The target is the RNA-binding S4 domain protein from Actinomycetaceae.

Target sequence: MIEEFDVRLPIQLGQFVKLAGLTETGGQAREVIQEGWVRVNNEINTHRSAKLADGDVVDVRYPNGPRLMARVCEA

Starting antibody Fv, numbered sequentially along each chain: VH: QVQLVQSGAEVKKPGASVKVSCKASGYTFTYATMHWVRQAPGQRLEWMGWINPEIGKPRYSQKFQDRVTITRDTSTTTAYMELSSLRSEDTAVYYCALIRPGDDGTVVNIWGQGTMVTVSS VL: DIVMTQSPDSLAVSLGERATINCKSSQSYEGQPILLKLVAWYQQKPGQPPNLLIYWLSTRASGVPDRFSGSGSGTDFTLTISSLQAEDVAVYYCHQVLPGTATFGGGTKVEIK

Co-folded model of the target and the binder:
Amino acid sequence: MIEEFDVRLPIQLGQFVKLAGLTETGGQAREVIQEGWVRVNNEINTHRSAKLADGDVVDVRYPNGPRLMARVCEA
Amino acid sequence: QVQLVQSGAEVKKPGASVKVSCKASGYTFTYATMHWVRQAPGQRLEWMGWINPEIGKPRYSQKFQDRVTITRDTSTTTAYMELSSLRSEDTAVYYCALIRPGDDGTVVNIWGQGTMVTVSS
Amino acid sequence: DIVMTQSPDSLAVSLGERATINCKSSQSYEGQPILLKLVAWYQQKPGQPPNLLIYWLSTRASGVPDRFSGSGSGTDFTLTISSLQAEDVAVYYCHQVLPGTATFGGGTKVEIK
């Protein structure tokens, strides 16, 4: 089940990862993104300033952990 | 059906280098980070580093960063770990490992069979 | 790099009794519940690669008996074997993976008393 988040676009990947609770802080968001643990529409994205679009699916893949997933929905 | 198959055992002299290969199959090679871990006889597991195969970017343990090079070849779905300036204390089994979330809420945690590297004069 | 200090180095336990293994991280994750959960436990038998027992702090891997449980808070993490069986004789390792780094504990050899 992928939880949906209503946001005003444009939103950056790092902002969305934190907003959706896929990490706890902006610093954590930067770190997991730069490490290549974050995918947008199942493709690795290492750029925390990348702009997301309506319907984009973001997931964080923690090693020895679950996939934490969220969908971007334009408000 | 995910498999990691490593190259065979090696005997090396001090000061030489060794390059261990890890051939991956049964998944999309670029979608998961490949870890390298070693274990000397009777000793603890030691993390050496990993590589993100999509972008080719390695990360190294501080202990090994001056002597280890981790690379990959996406066309052969193979990762490599090269350790230089070998010493007798580098005698160990070297493992590659795939560690990532599964699609069904489980974890993919698959290890290669290990490669014994013996460093002796 | 983070240090994971594991204790004891070895542990002898009678069959059917509780075994408790501790692991302490050099870095505290108080107030960071996602990072706290990036702890796993492995079982290793001679001549074999490690096998995953516990991930995400307390989740048992597929096929792992429910006598194995994991917990932790702050810097302190625990693996418990509630009723030791003969097949549990092995070395156990805690493991933490964070962005940019990973670390194993020093291992705990569990034996039958």

All structures and outcomes here come from computed predictions, with nothing measured at the bench.

Q: Light-chain Pro33 rests on target Glu24, Val97 contacts target Trp37 and Pro63, and the Gly100 backbone hydrogen-bonds to target Glu35. What do p.Pro33Arg, p.Val97Trp and p.Gly100Asn do?

A: Predicted binding is much weaker, so the starting design remains the parent sequence. The new tryptophan contacts target Pro63 and Asn64 but misses Trp37, while the asparagine and heavy-chain Trp50 both lack the former hydrogen bonds to target Glu35. Larger residues may crowd this patch.

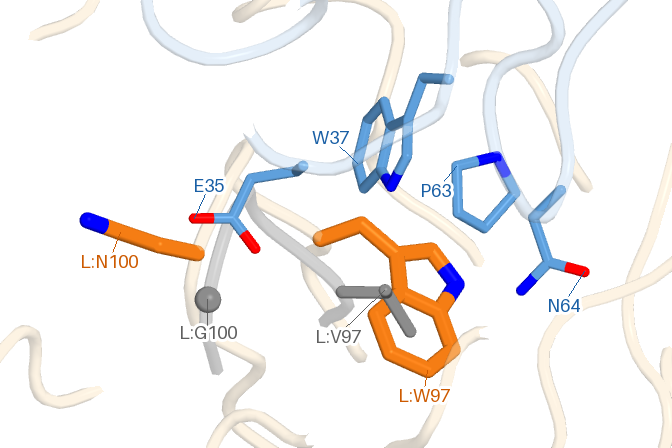
Light-chain p.Val97Trp and p.Gly100Asn are shown near target Glu35, Trp37, Pro63 and Asn64, with old side chains gray, new ones orange and target residues blue. Throughout, dashed lines are the polar contacts of just the one model drawn; some don't hold up in repeat predictions, and the text doesn't count them.

Q: Heavy-chain p.Asp103Phe replaces a salt-bridge partner of target Arg67. What happens alongside light-chain p.Val97Ile, at the contact with target Trp37 and Pro63, and p.Leu98Ile, at its fringe?

A: The combination is predicted to be neutral and is not kept. The salt bridge disappears, but light-chain Ile97 preserves valine's contacts, probably because it is similarly branched and nonpolar.

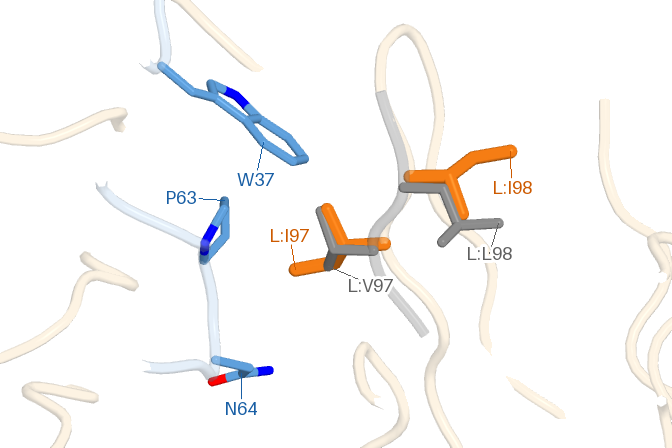
Light-chain p.Val97Ile and p.Leu98Ile appear with target Trp37, Pro63 and Asn64.

Q: Heavy-chain Thr106 grazes target Gly65, while light-chain Leu35 and Tyr55 lie against target Gln28 and Asn64, respectively. How does a mutant with p.Thr106Ser, p.Leu35His and p.Tyr55Thr fare?

A: Its predicted binding is weaker, and the parent sequence stays. Light-chain Thr55 hydrogen-bonds to the target Asn64 backbone, but His35 makes little contact and heavy-chain packing around target Pro63 thins. The new bond may not repay the loss of an aromatic surface.

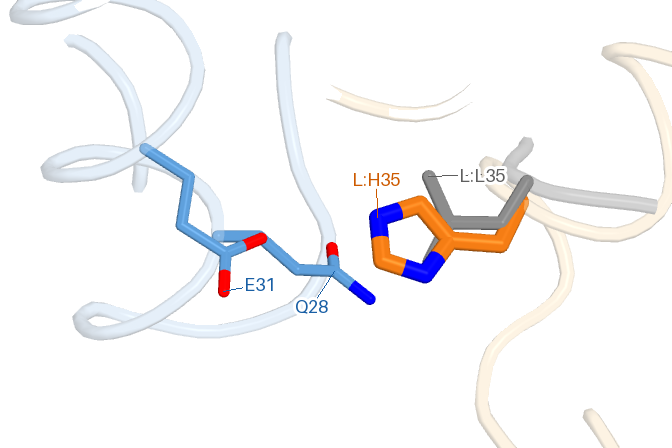
Light-chain p.Leu35His is drawn with target Gln28 and Glu31.

Q: Light-chain Leu35 contacts target Gln28, Ala40 contacts target Asn64, and Leu98 skims target Trp37. What follows from p.Leu35Val, p.Ala40Ser and p.Leu98Pro?

A: The set is predicted to be strongly deleterious and is dropped. No reliable binding arrangement emerges, so the new contacts are unknown. Proline restricts the backbone and could distort CDR-L3.

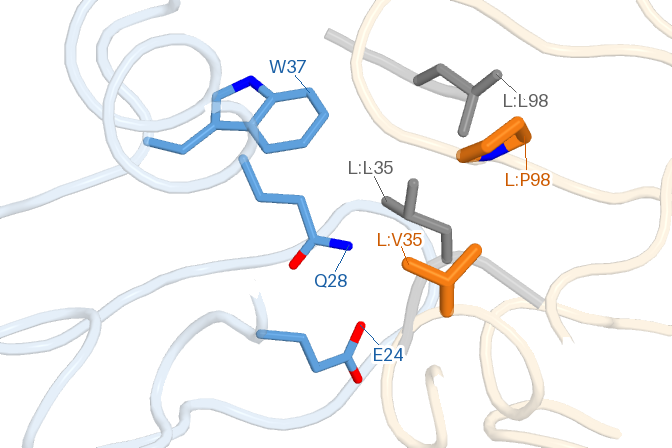
Light-chain p.Leu35Val and p.Leu98Pro appear with target Glu24, Gln28 and Trp37.

Q: What if light-chain p.Leu35Ala and p.Val97Ser shrink the leucine against target Gln28 and the valine against target Trp37 and Pro63?

A: Predicted binding is weaker, leaving the parent sequence unchanged. The alanine only brushes target Glu24, and the serine hardly reaches target Pro63. A small polar side chain is probably a poor partner for the rings that valine covers.

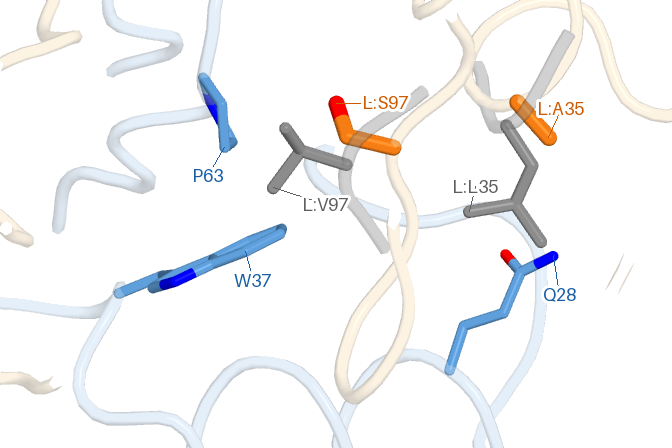
Light-chain p.Val97Ser and p.Leu35Ala are shown with target Gln28, Trp37 and Pro63.

Q: Heavy-chain Tyr31 holds target Arg39 through packing and a backbone hydrogen bond, heavy-chain Arg59 pairs with target Glu35, and light-chain His95 grazes target Asn64. What comes of p.Tyr31Asp, p.Arg59Gln and p.His95Pro?

A: With much weaker predicted binding, this mutant is discarded. It cannot be placed reliably on the target. Glutamine lacks the charge for arginine's salt bridge, and proline may disturb the base of CDR-L3, but neither effect is isolated.

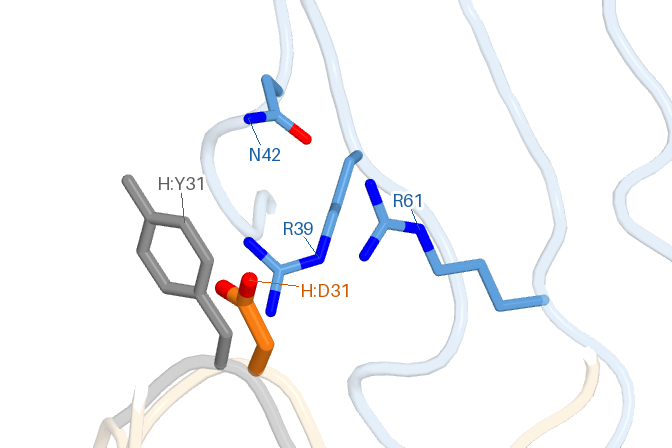
Heavy-chain p.Tyr31Asp is overlaid on the parent sequence's pose near target Arg39, Asn42 and Arg61.

Q: Light-chain Ile34 nestles against target Thr23, Glu24 and Tyr62, whereas light-chain Leu98 and heavy-chain Thr30 make only glancing contacts. What is the effect of p.Ile34Val, p.Leu98Tyr and p.Thr30Ala?

A: Predicted binding is about the same, and the parent sequence is retained. The valine keeps only target Tyr62, and the other two positions remain peripheral. Isoleucine's extra contacts therefore seem dispensable.

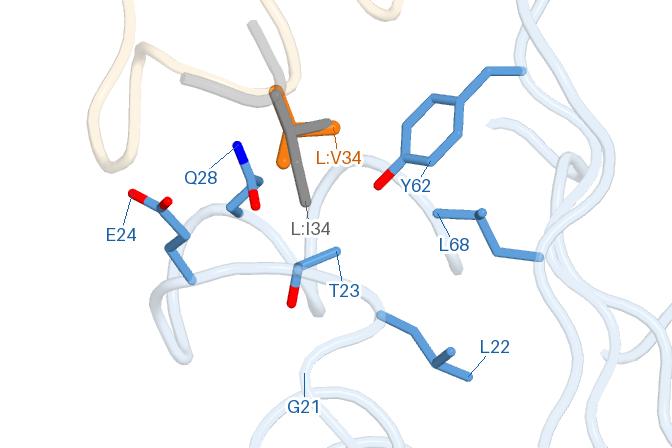
Light-chain p.Ile34Val appears among target residues including Thr23, Glu24 and Tyr62.

Q: Heavy-chain Tyr31 engages target Arg39, heavy-chain Pro101 lies across the target's Arg61 to Arg67 hairpin, and light-chain Leu98 skims target Trp37. How do p.Tyr31Phe, p.Pro101Lys and p.Leu98Phe perform?

A: Together they are predicted to be deleterious and are not adopted. Heavy-chain Phe31 still touches target Arg39 but without the hydrogen bond, and Lys101 retains only target Pro66 and Arg67. A flexible, positive lysine may be ill suited to this arginine-rich surface.

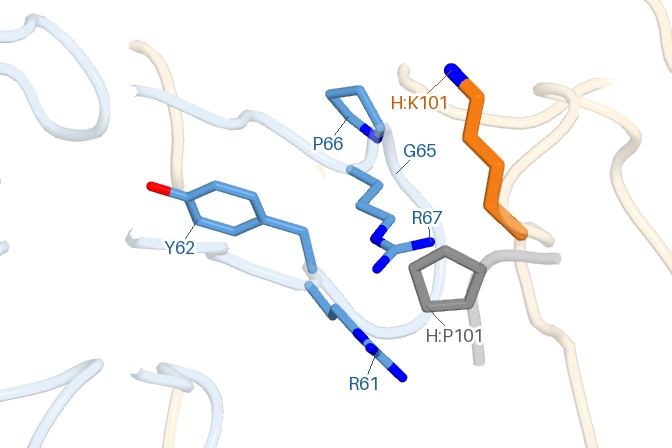
Heavy-chain p.Pro101Lys is shown with target Arg61, Tyr62, Gly65, Pro66 and Arg67.

Q: Heavy-chain Ile99 sits against target Pro63 and Asn64, while heavy-chain Gly105 has no lasting contact. What do p.Ile99Leu and p.Gly105Asn do?

A: Predicted binding is stronger, and this mutant becomes the parent sequence. The leucine only grazes target Asn64, but the asparagine reaches target Arg67. New hydrogen bonds join heavy-chain Tyr31 to target Asn42 and the light-chain Leu38 backbone to target Asn64. The gain may reflect CDR-H3 resettling, and neither mutation can be credited alone.

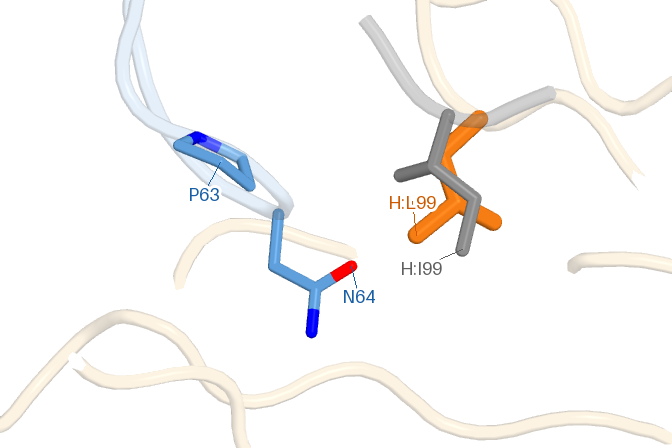
Heavy-chain p.Ile99Leu is drawn beside target Pro63 and Asn64.

Q: Heavy-chain Tyr31 now engages target Arg39 and Asn42, Thr33 has no regular partner, and Gly102 brushes target Arg61. What happens with p.Tyr31Trp, p.Thr33Asp and p.Gly102Ser?

A: The trio is predicted to be beneficial and joins the parent sequence. The tryptophan lies against target Arg61 and Arg67, the aspartate hydrogen-bonds to target Trp37, and the serine lightly touches target Arg67. A broad aromatic ring plausibly suits arginine's flat, charged end, while a carboxylate can accept a hydrogen bond from the target's indole NH.

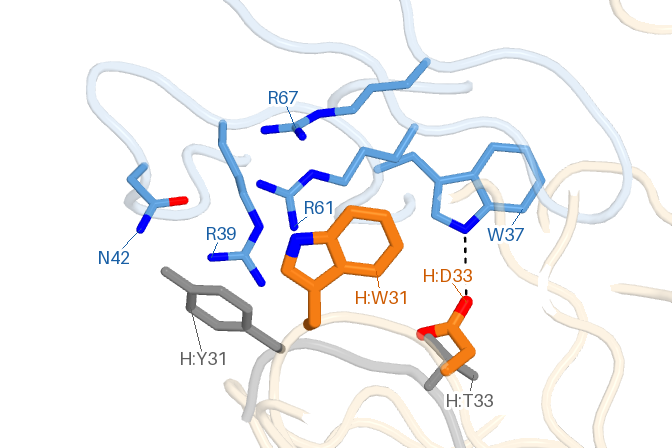
Heavy-chain p.Tyr31Trp and p.Thr33Asp appear with target Trp37, Arg39, Asn42, Arg61 and Arg67.

Q: Heavy-chain Glu54 forms a salt bridge with target Arg39 and touches target Ile44, while heavy-chain Pro101 now lacks a consistent contact. What follows from p.Glu54Leu and p.Pro101Glu?

A: Predicted binding is much weaker, so neither is kept. Leucine preserves the contact with target Ile44 but cannot pair with Arg39, and the new glutamate merely skims the target hairpin. The missing salt bridge is a likely contributor.

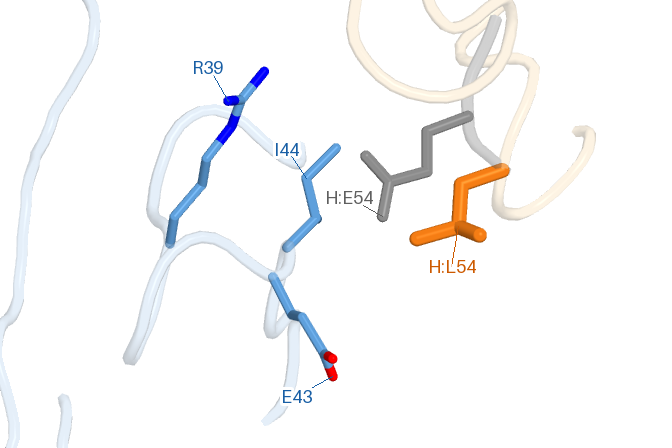
Heavy-chain p.Glu54Leu is shown with target Arg39, Glu43 and Ile44.

Q: Heavy-chain p.Glu54Asp shortens that same partner of target Arg39. How does it fare with light-chain p.Pro33Lys and p.Leu98Gly, which replace residues resting on target Glu24 and grazing target Trp37?

A: This mutant is predicted to be strongly deleterious and is set aside. The aspartate keeps glutamate's contacts, the lysine adds a backbone hydrogen bond to target Glu24, and the glycine stays peripheral. These contacts do not explain the decline.

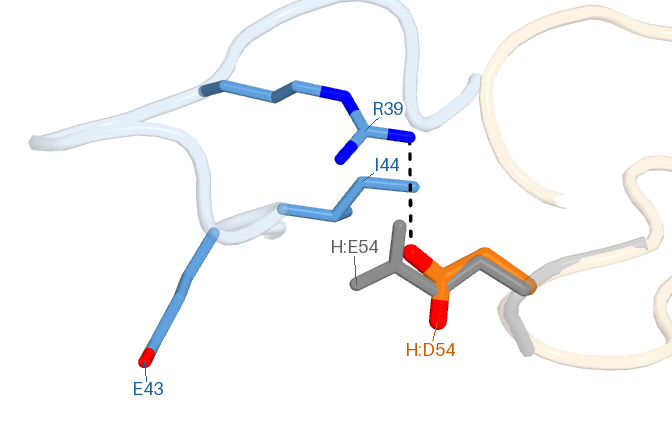
Heavy-chain p.Glu54Asp is shown with target Arg39, Glu43 and Ile44.

Q: Heavy-chain Leu99 now shares a backbone hydrogen bond with target Asn64, and light-chain Leu38 leans on target Tyr62. What comes of p.Leu99Lys and p.Leu38Val?

A: Predicted binding is weaker, and the parent sequence stands. The valine trades target Tyr62 for a backbone bond to Asn64, but heavy-chain position 99 and light-chain Tyr42 lose their bonds to that asparagine. Lysine's charge may be hard to accommodate here, and valine may be too short to reach the ring.

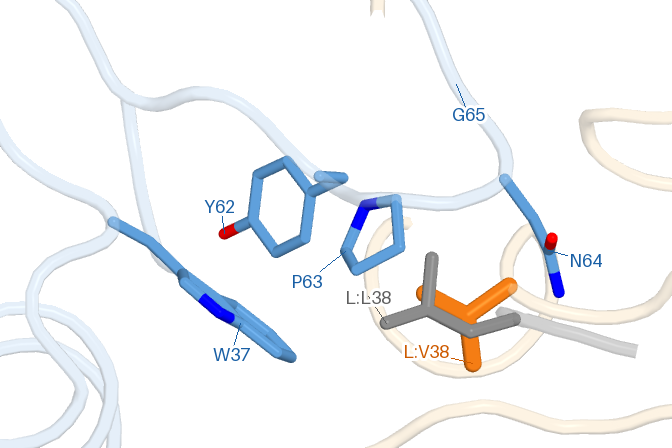
Light-chain p.Leu38Val appears with target Trp37, Tyr62, Pro63, Asn64 and Gly65.

Q: Heavy-chain Arg100 and light-chain Tyr29 have no stable target contacts, while light-chain Leu35 touches target Gln28. What is the effect of p.Arg100Leu, p.Tyr29Arg and p.Leu35Asn?

A: Predicted binding is stronger, and all three enter the parent sequence. Light-chain Arg29 forms a salt bridge with target Glu31, while the other new residues make only faint contact. Heavy-chain Ser102 gains backbone-to-backbone hydrogen bonds with target Gly65 and Arg67. Adding positive charge near the acidic helix and removing it near the basic hairpin may both help.

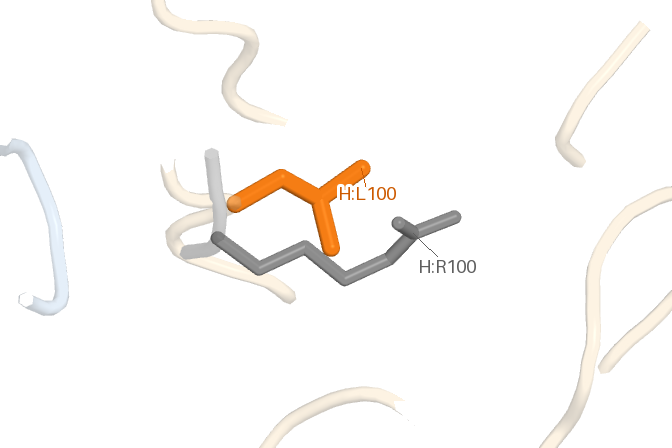
Heavy-chain p.Arg100Leu is shown with no target residue near enough to draw.

Q: Light-chain Leu36 has no regular partner, Trp56 covers target Tyr62 and Pro66, and Pro99 fits against target Glu31, Glu35 and Trp37. How do p.Leu36Tyr, p.Trp56Tyr and p.Pro99Ile perform?

A: They are predicted to be strongly deleterious together and are left behind. The antibody shifts on the target. Light-chain Tyr56 loses target Tyr62 while gaining a backbone bond to Asn64, and light-chain Ile99 exchanges target Glu35 for Val32. Heavy-chain packing on the hairpin also recedes, suggesting that the original rings help position both chains.

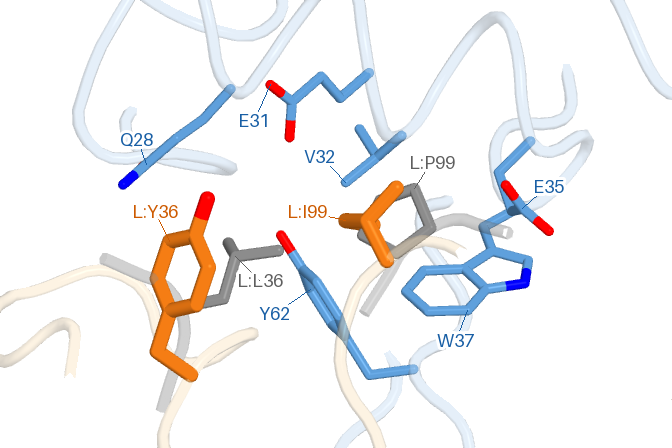
Light-chain p.Pro99Ile and p.Leu36Tyr appear with target residues including Glu31, Val32, Glu35 and Trp37.

Q: Heavy-chain Ser102 bonds to the backbone of target Gly65 and Arg67, and light-chain Tyr55 rests on target Asn64. What happens with p.Ser102Asp and p.Tyr55Leu?

A: Much weaker predicted binding leaves the parent sequence in place. The leucine contacts target Asn64 and Gly65, but the aspartate disengages and heavy-chain Leu99 loses its hold on target Pro63 and Asn64. Backbone fit may matter more here than an acid near arginines.

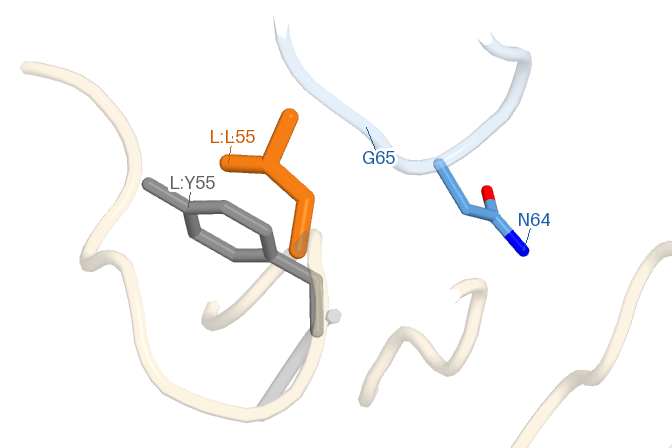
Light-chain p.Tyr55Leu is drawn beside target Asn64 and Gly65.

Q: Heavy-chain Pro101 now contacts target Arg61, and light-chain Val97 still sits against target Trp37 and Pro63. What do p.Pro101Lys and p.Val97Ser do?

A: The pair is predicted to be strongly deleterious and is rejected. The modelled placement is too uncertain to assign contacts. Both mutations occur in earlier mutants with weaker predicted binding, consistent with charge repulsion from lysine and lost nonpolar packing from serine.

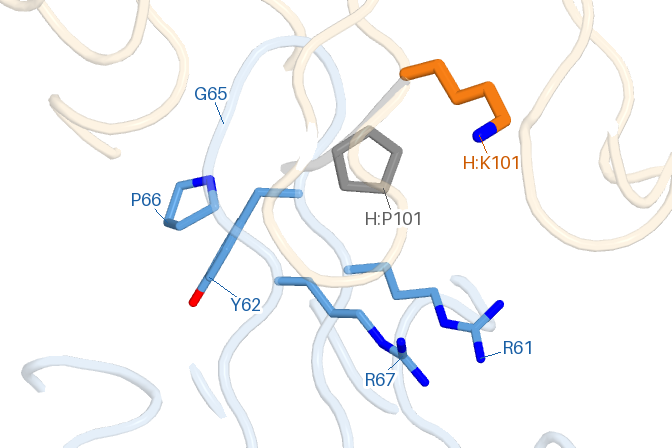
Heavy-chain p.Pro101Lys is overlaid on the parent sequence's pose near target Arg61, Tyr62, Gly65, Pro66 and Arg67.

The best design overall carries heavy-chain p.Tyr31Trp, p.Thr33Asp, p.Ile99Leu, p.Arg100Leu, p.Gly102Ser and p.Gly105Asn, plus light-chain p.Tyr29Arg and p.Leu35Asn. Its predicted binding is much stronger than the starting design's, and its interface is modelled with confidence.

Final sequence: VH: QVQLVQSGAEVKKPGASVKVSCKASGYTFTWADMHWVRQAPGQRLEWMGWINPEIGKPRYSQKFQDRVTITRDTSTTTAYMELSSLRSEDTAVYYCALLLPSDDNTVVNIWGQGTMVTVSS VL: DIVMTQSPDSLAVSLGERATINCKSSQSREGQPINLKLVAWYQQKPGQPPNLLIYWLSTRASGVPDRFSGSGSGTDFTLTISSLQAEDVAVYYCHQVLPGTATFGGGTKVEIK

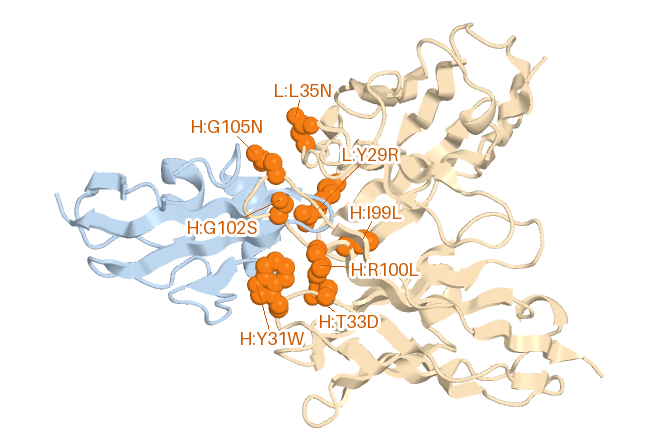
The final complex shows the target in pale blue and the antibody in pale orange, with side chains that differ from the start as orange spheres.

The predictions favor a binder that grips the target's Arg61 to Arg67 hairpin. Heavy-chain Leu99 and Ser102 pair with its backbone, and a large aromatic at heavy-chain position 31 covers its arginines. Target Asn64, at the turn, hydrogen-bonds with heavy-chain Asn109 and light-chain Tyr42, while the rings of light-chain Tyr55 and Trp56 flank the hairpin. Target Trp37 is best served by nonpolar light-chain Leu38, Pro99 and valine or isoleucine at 97, with heavy-chain Asp33 as a hydrogen-bond acceptor.

Around this core, the predictions favor complementary charges: light-chain Arg29 and heavy-chain Arg59 opposite target Glu31 and Glu35, and heavy-chain Glu54 opposite target Arg39. They argue against lysine at heavy-chain 99 or 101, aspartate at heavy-chain 102, and replacing heavy-chain Glu54. In the light chain, they disfavor serine or tryptophan at 97, basic residues at 33, new prolines in CDR-L3, and replacing Tyr55, Trp56 or Pro99. Because every mutant combines mutations, each of these single-position preferences remains an inference.